Mutating a minibinder against a bacterial four helix bundle protein

The most distinctive residue at this site is a lone tryptophan, set among the charged and greasy side chains of a largely helical surface. The target is a bacterial four helix bundle protein, and the binder is a 64-residue minibinder with two helices joined by a loop.

Target sequence: MEETDLFRVFNDLAKEAWDLTLAWPALAQDILGKQFVRAIDSVGANLVGGDGRYSDAEALHFFEFARGSARESAFWIRQAVQRSLIVPQQADQMLKRIESGQKMLNSLINYRRRTKNKGIVRETVSIYRLGTLSHLAPSAPRLAPGASFQISHGGDL

Starting binder: MMTDKELAEQTLKDTKEAAEEFKEEAENVSSEDDKFEKEGFEKAYDNVTSMIQKIEKILKKLDK

Structure prediction before any mutation:
């Protein structure tokens, strides 16, 4: 079984983006490299921020920003390919990994939207274990009397 | 091999196109349950728009 970790995907990409852009000419670093690294780092930062939230609405706010940052990071990679700053095979591998992370992030967002719409109060689902959501035991709900507890298996798995 | 001016000019052009794409994507989000999706695209728009201003400043220096 493939085990995927949404945070690990983007954290690994962030390390690679840093190492890759350090080798670029100074202007390319200034106008492309800084933005690429910032966009990738923002995905991880927003995933951590959303993971620590009690409410689904607050978590969704962070995860939607993470999704926007992932989209932006793909733009910067495509720019770098067009300017011959990344060899096409490396860029293709990074883009495929971003796409995989975007699918996991979409699944996380859809899961949190479903729990928000059903009035379920829950502790955060670990972003480190998203690839196993279909096997998760329910997290203990906290702080909201009367809420039902539920884990959804929607097609995001 | 791209000169610094060519790199900045091509990046400026493509960044302006991306800004319009992010703005359009934000405008096409239509429901209250999607307001955070809209804000995510608006953030991406803000990020790339700030780079447009920076690149334009760089181009003015390179034209000297």
């Amino acid at each position: 079984m493939e085990e995927t970790d949404l945070f690990r995907v983007f954290n690994d990409l962030a390390k690679e983006a840093w190492d890759l852009t350090l080798a670029w000419p100074a202007l390319a670093q200034d106008i492309l490299g800084k933005q690429f690294v910032r966009a990738i780092d923002s995905v991880g930062a927003n995933l951590v921020g959303g993971d620590g939230r009690y409410s689904d609405a607050e978590a969704l706010h962070f995860f939607e920003f993470a999704r926007g940052s992932a989209r932006e990071s793909a733009f910067w990679i495509r720019q770098a390919v067009q300017r011959s700053l990344i060899v096409p095979q490396q860029a293709d591998q990074m883009l495929k990994r971003i796409e995989s992370g975007q699918k996991m992030l979409n699944s996380l967002i859809n899961y949190r939207r479903r729990t928000k719409n059903k009035g379920i109060v829950r502790e955060t689902v670990s972003i480190y274990r998203l690839g196993t959501l279909s096997h998760l035991a329910p997290s203990a709900p906290r702080l909201a009397p009367g809420a039902s507890f539920q884990i959804s298996h929607g097609g995001d798995l | 091999m791209m000169t610094d001016k060519e790199l900045a000019e091509q990046t400026l052009k493509d960044t302006k196109e991306a800004a319009e794409e992010f703005k359009e994507e934000a405008e096409n989000v239509s429901s209250e349950d999607d307001k955070f999706e809209k804000e995510g695209f608006e953030k991406a728009y803000d990020n790339v728009t700030s780079m447009i201003q920076k690149i334009e400043k760089i181009l003015k220096k390179l034209d000297k």

All structures here are computed, and each change in binding reflects a model's assessment of that variant's interface, not a measurement.

The tryptophan is the target's W76. At the start, the binder's first helix runs past target L27, I31, R83, Q79 and F75, its loop reaches R113, and its second helix passes H61, E64, F65, E72 and W76. Each candidate is made from the current lead and compared with it.

1. V to F at position 48, in the binder's second helix, gives a better predicted binder. The valine only grazes target E72 and W76, whereas the phenylalanine rests against both and reaches F75 too. Binder K54 also gains a hydrogen bond to the backbone of target D30. The larger ring probably fills space beside the target's aromatic pair that valine leaves open. This becomes the current lead.

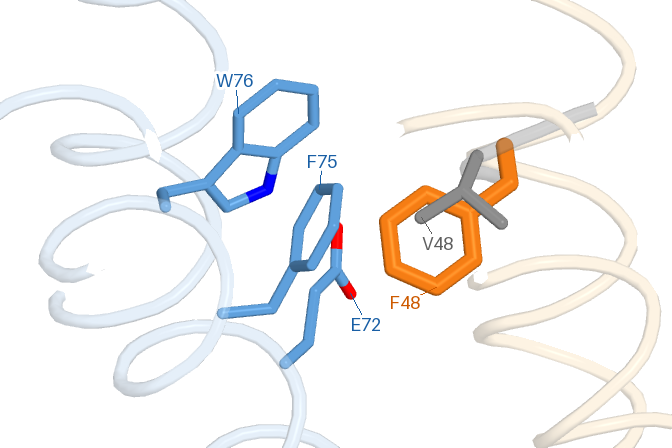
V to F at position 48 beside target E72, F75 and W76, with the old side chain gray, the new one orange and the target's residues blue. Each close-up shows one of several predicted models, with close polar atoms joined by dashes; the description keeps to bonds found in a majority of the models.

2. With A to S at position 44, in the second helix, predicted affinity increases sharply. Alanine hardly meets target E72, but serine sits against it and forms a hydrogen bond. A small hydroxyl donor suits a carboxylate, which seems to outweigh losses elsewhere, including binder T11's contact with target L32 and binder E25's salt bridge to R71. The mutation is carried forward.

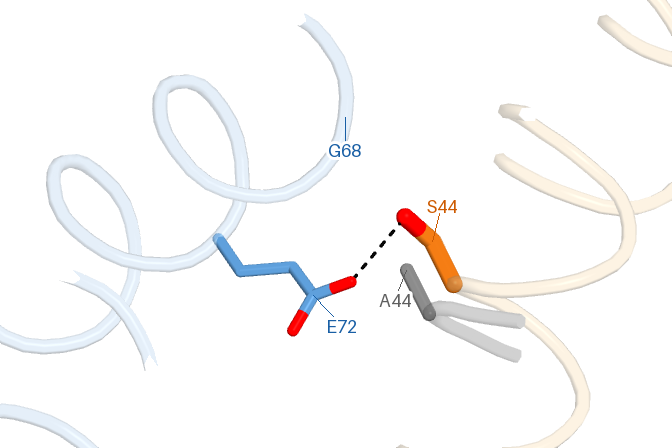
A to S at position 44, with target G68 and E72.

3. D to E at position 14, in the first helix, is expected to reduce affinity. Both acids lie against target F75 and Q79, but glutamate trades the salt bridge to R83 for a hydrogen bond to Q79. Binder M2's contact and Q10's hydrogen bond with R83 also go, although E25 regains its bridge to R71. The extra methylene apparently misplaces the charge, so D14 stays.

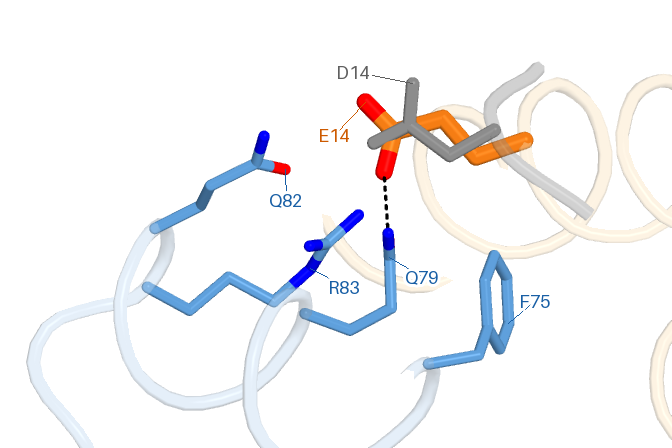
D to E at position 14, with target F75, Q79, Q82 and R83.

4. K to Q at position 43, in the second helix, leaves predicted affinity about level. Lysine lies against target F65, while glutamine only brushes the ring. Neither that packing nor the positive charge seems to contribute much, and the current lead keeps its lysine.

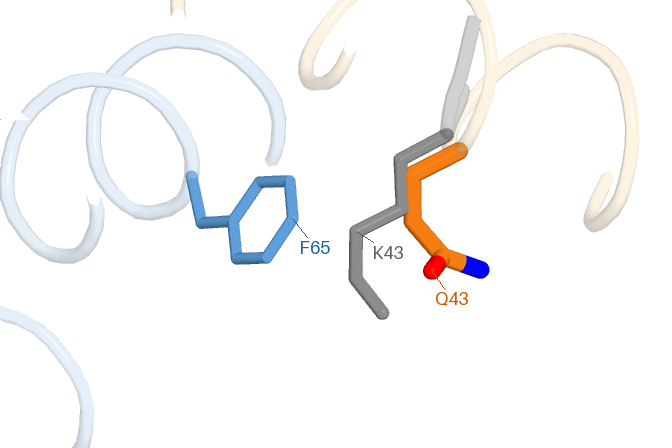
K to Q at position 43, next to target F65.

5. D to E at position 34, in the binder's loop, makes no real difference to predicted binding. Aspartate forms a salt bridge with target R113, and glutamate finds no lasting partner. Ion pairs on loops often compete with water, which may be why this one is cheap to lose. The mutation is not kept.

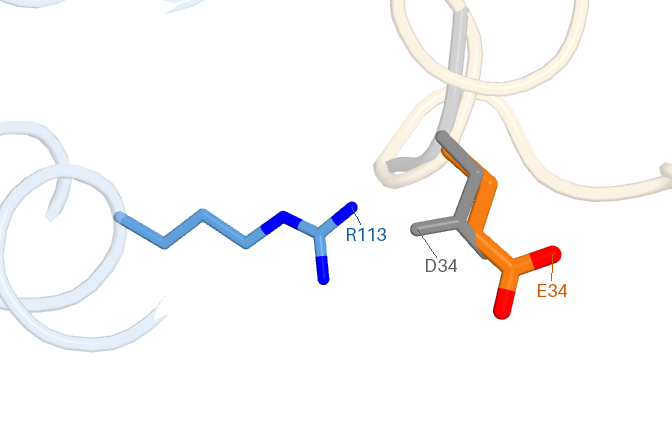
D to E at position 34, with target R113.

6. After E to Q at position 39, in the second helix, predicted affinity is essentially unchanged. Acid and amide both hydrogen bond to target H61, so that contact does not appear to need a negative charge. The current lead retains E39.

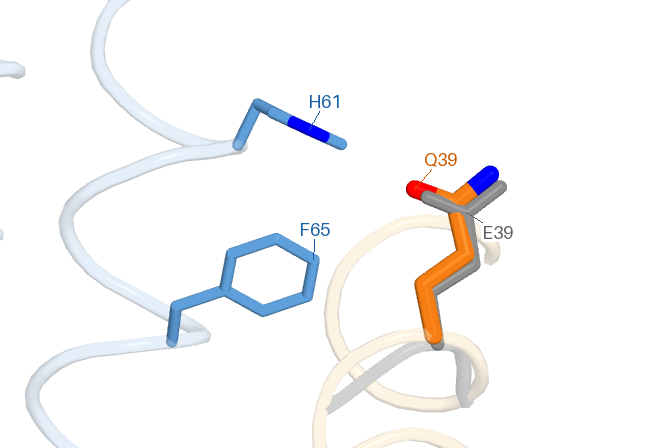
E to Q at position 39, with target H61 and F65.

7. T to Y at position 15, in the first helix, yields a poorer predicted binder. Threonine only skims target F75 and W76. Tyrosine presses on W76 and hydrogen bonds to the backbone of I31, but the binder shifts position. Binder N47 gains a hydrogen bond to target Q35, while Q10's bond to R83, D14's packing against Q79 and D34's bridge to R113 disappear. The ring is probably too bulky for the existing fit, and T15 stays.

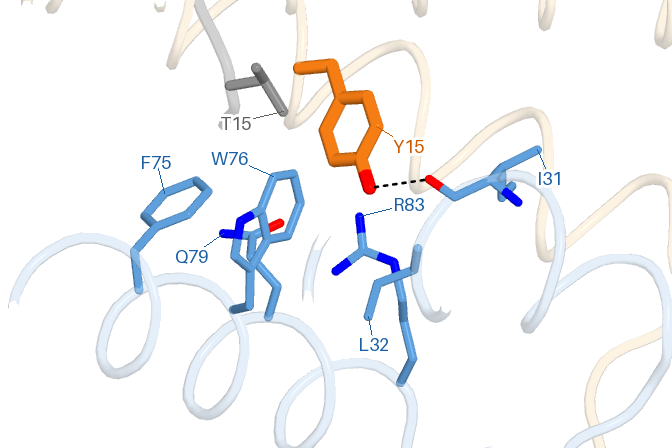
T to Y at position 15, among target I31, L32, F75, W76, Q79 and R83.

8. G to A at position 40, in the second helix, is expected to enhance affinity. Glycine makes only glancing contact with target E64, F65 and R71, whereas the added methyl settles against E64 and F65. Alanine also favors a helix more than glycine does, so both packing and a steadier backbone may help. A40 joins the current lead.

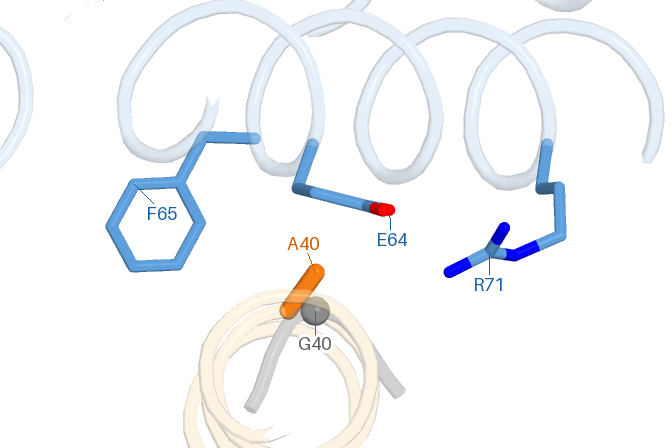
G to A at position 40, with target E64, F65 and R71.

9. This candidate combines Q to M at position 10, F to L at position 41 and S to D at position 44, and predicted affinity decreases steeply. In the first helix, M10 keeps the backbone hydrogen bond with target R83 and adds contact with Q82. In the second, L41 nearly loses the phenylalanine's contact with target R71, and D44 replaces the hydrogen bond to E72 with a nearby like charge. That repulsion is a plausible cause, though this candidate cannot separate the mutations. None is kept.

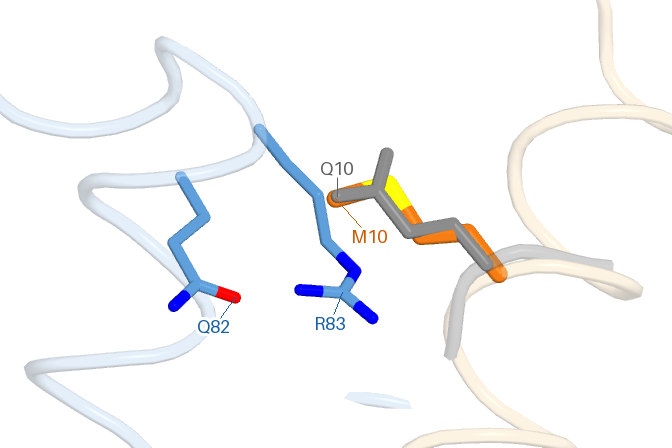
Q to M at position 10, with target Q82 and R83.

10. A to W at position 18, in the first helix, lowers predicted affinity. Both residues lie against target F75, and the much larger indole finds no additional partner. The contacts do not explain the decrease, although crowding is possible. Alanine remains.

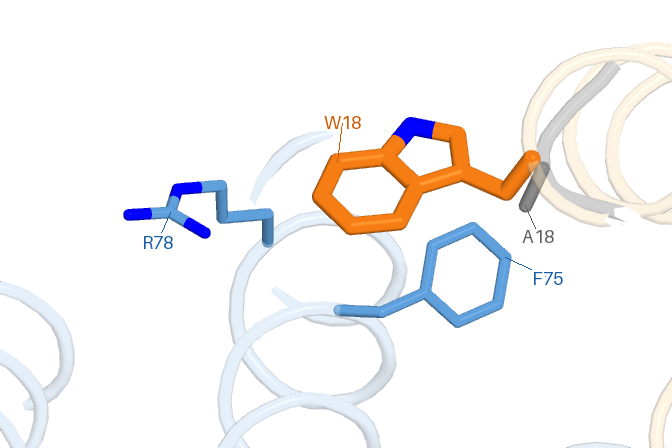
A to W at position 18, with target F75 and R78.

11. Together, D to L at position 34, E to Y at position 37 and M to T at position 51 make a better predicted binder. In the loop, L34 gives up the salt bridge to target R113. In the second helix, Y37 loses bridges to R67 and R113, but stays against target E64 without placing an acid beside it. T51 lets go of target I31, keeps Q35 and W76, and adds a hydrogen bond to Q35. Binder F48 also loses contact with E72. Relief of repulsion and the new hydrogen bond are reasonable explanations, but no single mutation can take the credit. All three are carried forward.

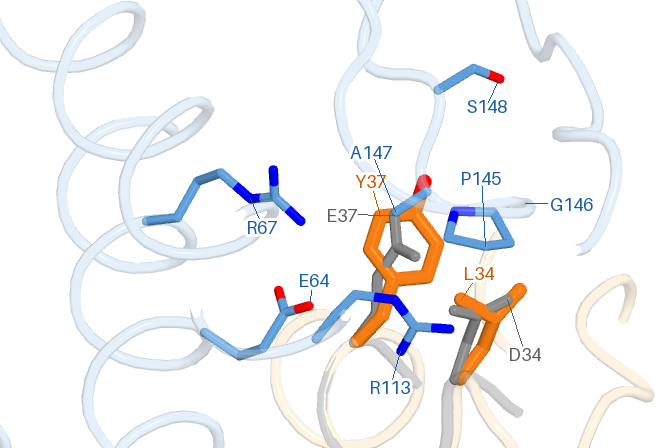
E to Y at position 37 and D to L at position 34, with the old binder overlaid on the new pose and target residues including E64, R67 and R113.

12. F to L at position 36, T to L at position 51 and I to F at position 55, all in the second helix, give a far poorer predicted binder. In the current lead, F36 covers target L60, H61 and E64, T51 hydrogen bonds to Q35, and I55 meets I31. The mutant cannot be placed reliably on the target, so there are no new contacts to interpret. Leucine cannot make threonine's side-chain hydrogen bond, but the cause remains unresolved. The candidate is dropped.

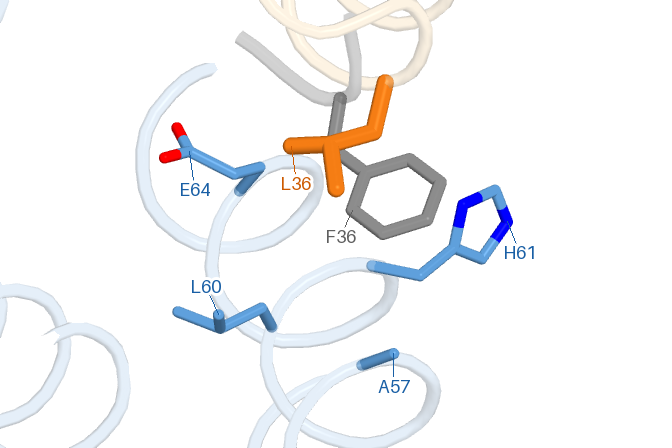
F to L at position 36, with target A57, L60, H61 and E64.

13. I to V at position 55, late in the second helix, has little effect on predicted affinity. Valine is a carbon smaller but still reaches target I31, suggesting that either branched hydrophobic side chain serves. The current lead keeps isoleucine.

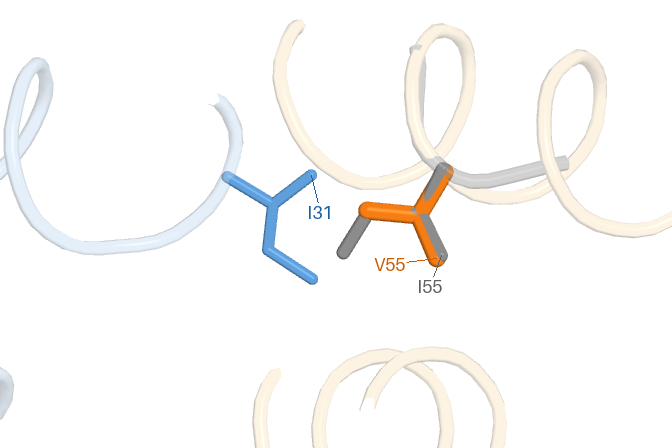
I to V at position 55, beside target I31.

14. With Q to M at position 10 alone, predicted affinity holds steady. This first-helix residue keeps its packing and backbone hydrogen bond with target R83, and the added contact with Q82 brings no clear benefit. The result points toward position 41, position 44 or both as the trouble in candidate 9. Methionine is not adopted.

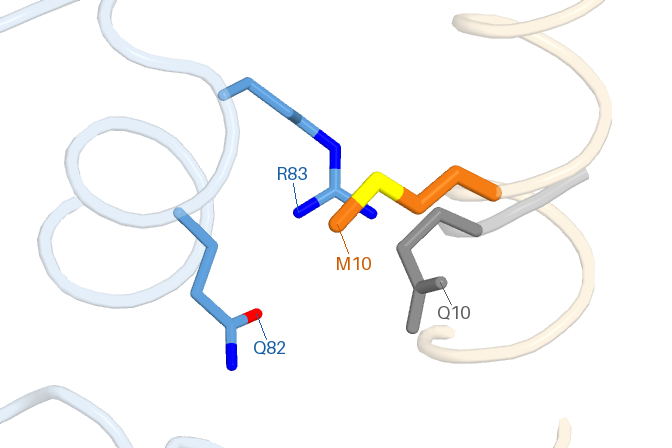
Q to M at position 10, beside target Q82 and R83.

15. E to M at position 25, in the first helix, is expected to reduce affinity greatly. E25 has no stable target contact in the current lead, while methionine leans on target R71. Binder F22, Y37 and N47 gain packing against target R71, R67 and R38 respectively. However, S44's packing and N47's hydrogen bond with target E72 are lost, as is T51's packing against Q35. The new contacts may come at the expense of more valuable ones, so E25 stays.

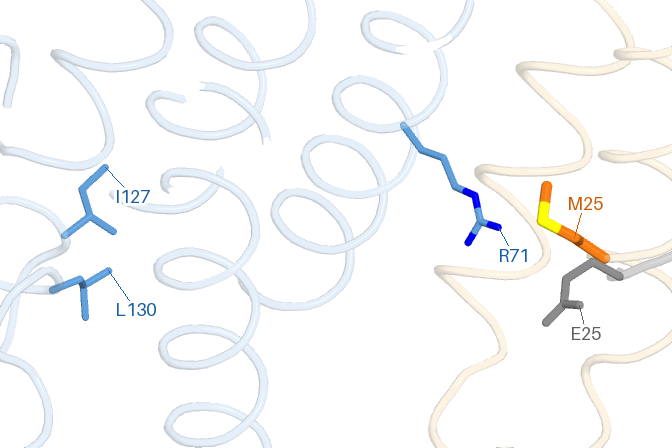
E to M at position 25, with target R71, I127 and L130.

16. When E to P at position 25, F to H at position 36 and S to L at position 44 are combined, predicted affinity decreases severely. No dependable bound arrangement emerges to compare with F36 on target L60, H61 and E64, or S44 on E72. Proline could disrupt the first helix, and leucine lacks serine's hydroxyl, but these are chemical guesses about a joint change. The current lead stands.

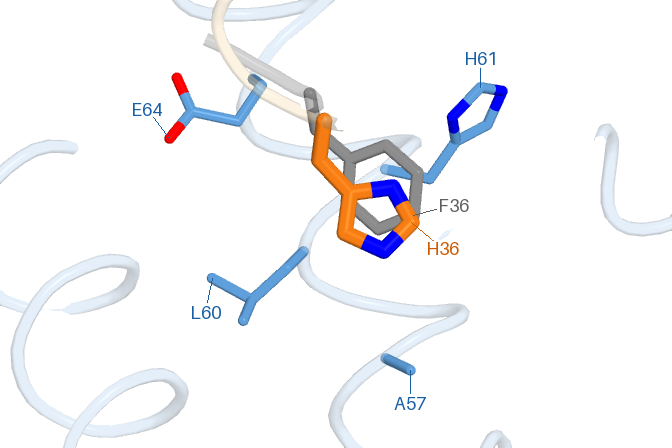
F to H at position 36, with target A57, L60, H61 and E64.

17. Q to N at position 10, in the first helix, produces a comparable predicted binder. The shorter amide no longer rests against target R83, yet the backbone hydrogen bond survives. Since glutamine, methionine and asparagine fare alike as single changes, this side chain seems to matter little. Q10 is retained.

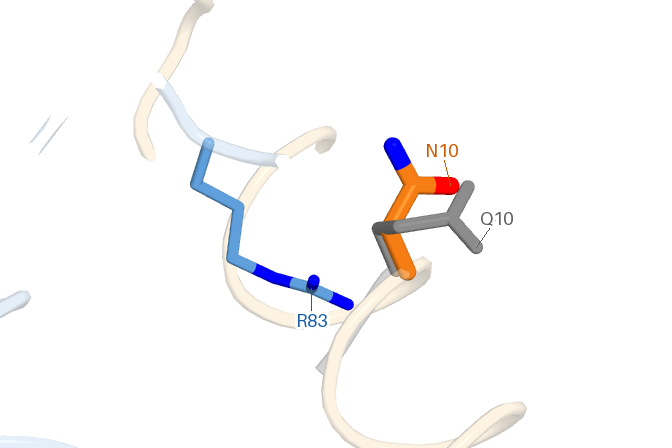
Q to N at position 10, with target R83.

18. F to D at position 36, early in the second helix, leaves predicted affinity about where it is. Aspartate loses the ring's contact with target L60, stays against H61 and E64, and hydrogen bonds to H61 as binder E39 stops doing so. An aromatic ring appears unnecessary here, so its removal alone is unlikely to explain candidates 12 and 16. The mutation is not carried forward.

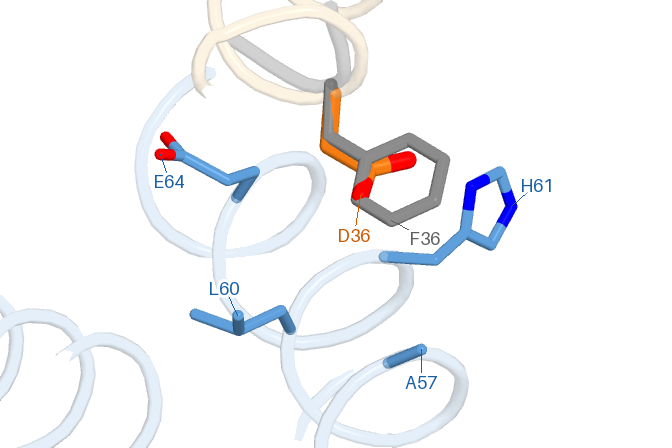
F to D at position 36, with target A57, L60, H61 and E64.

The best design overall is candidate 11, a far better predicted binder than the start, with a confidently modelled interface. It differs from the start by carrying L34, Y37, A40, S44, F48 and T51.

Final binder: MMTDKELAEQTLKDTKEAAEEFKEEAENVSSEDLKFYKEAFEKSYDNFTSTIQKIEKILKKLDK

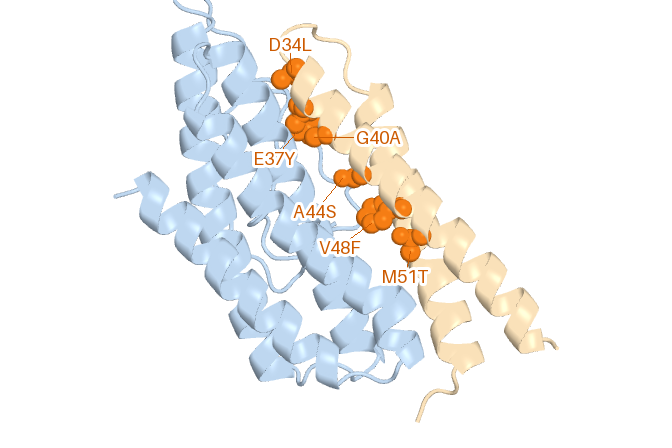
The whole final complex, with the target pale blue, the binder pale orange and the side chains that differ from the start as orange spheres.

Against this target, the predictions favor a closely fitted second helix in the binder: alanine at position 40 against target F65, a small hydrogen bond donor at 44 joining binder N47 on target E72, and an aromatic ring at 48 against F75 and W76. Uncharged residues at 34 and 37, with a threonine at 51 that bonds to target Q35, are favored as a set.

On the first helix, the predictions prefer aspartate at 14 to pair with target R83, small residues at 15 and 18, and glutamate over methionine at 25, even without a steady contact there. Hydrophobic binder residues L7, I55 and I58 cover the target's L27, A28 and I31 patch. Positions 10, 36, 39, 43 and 55 tolerate the single substitutions tried.

The modelled results argue against large rings at 15 or 18, a longer acid at 14 and changes that loosen the contacts around target E72. They also caution against an acidic or bulky residue at 44, although that evidence comes only from combined mutations.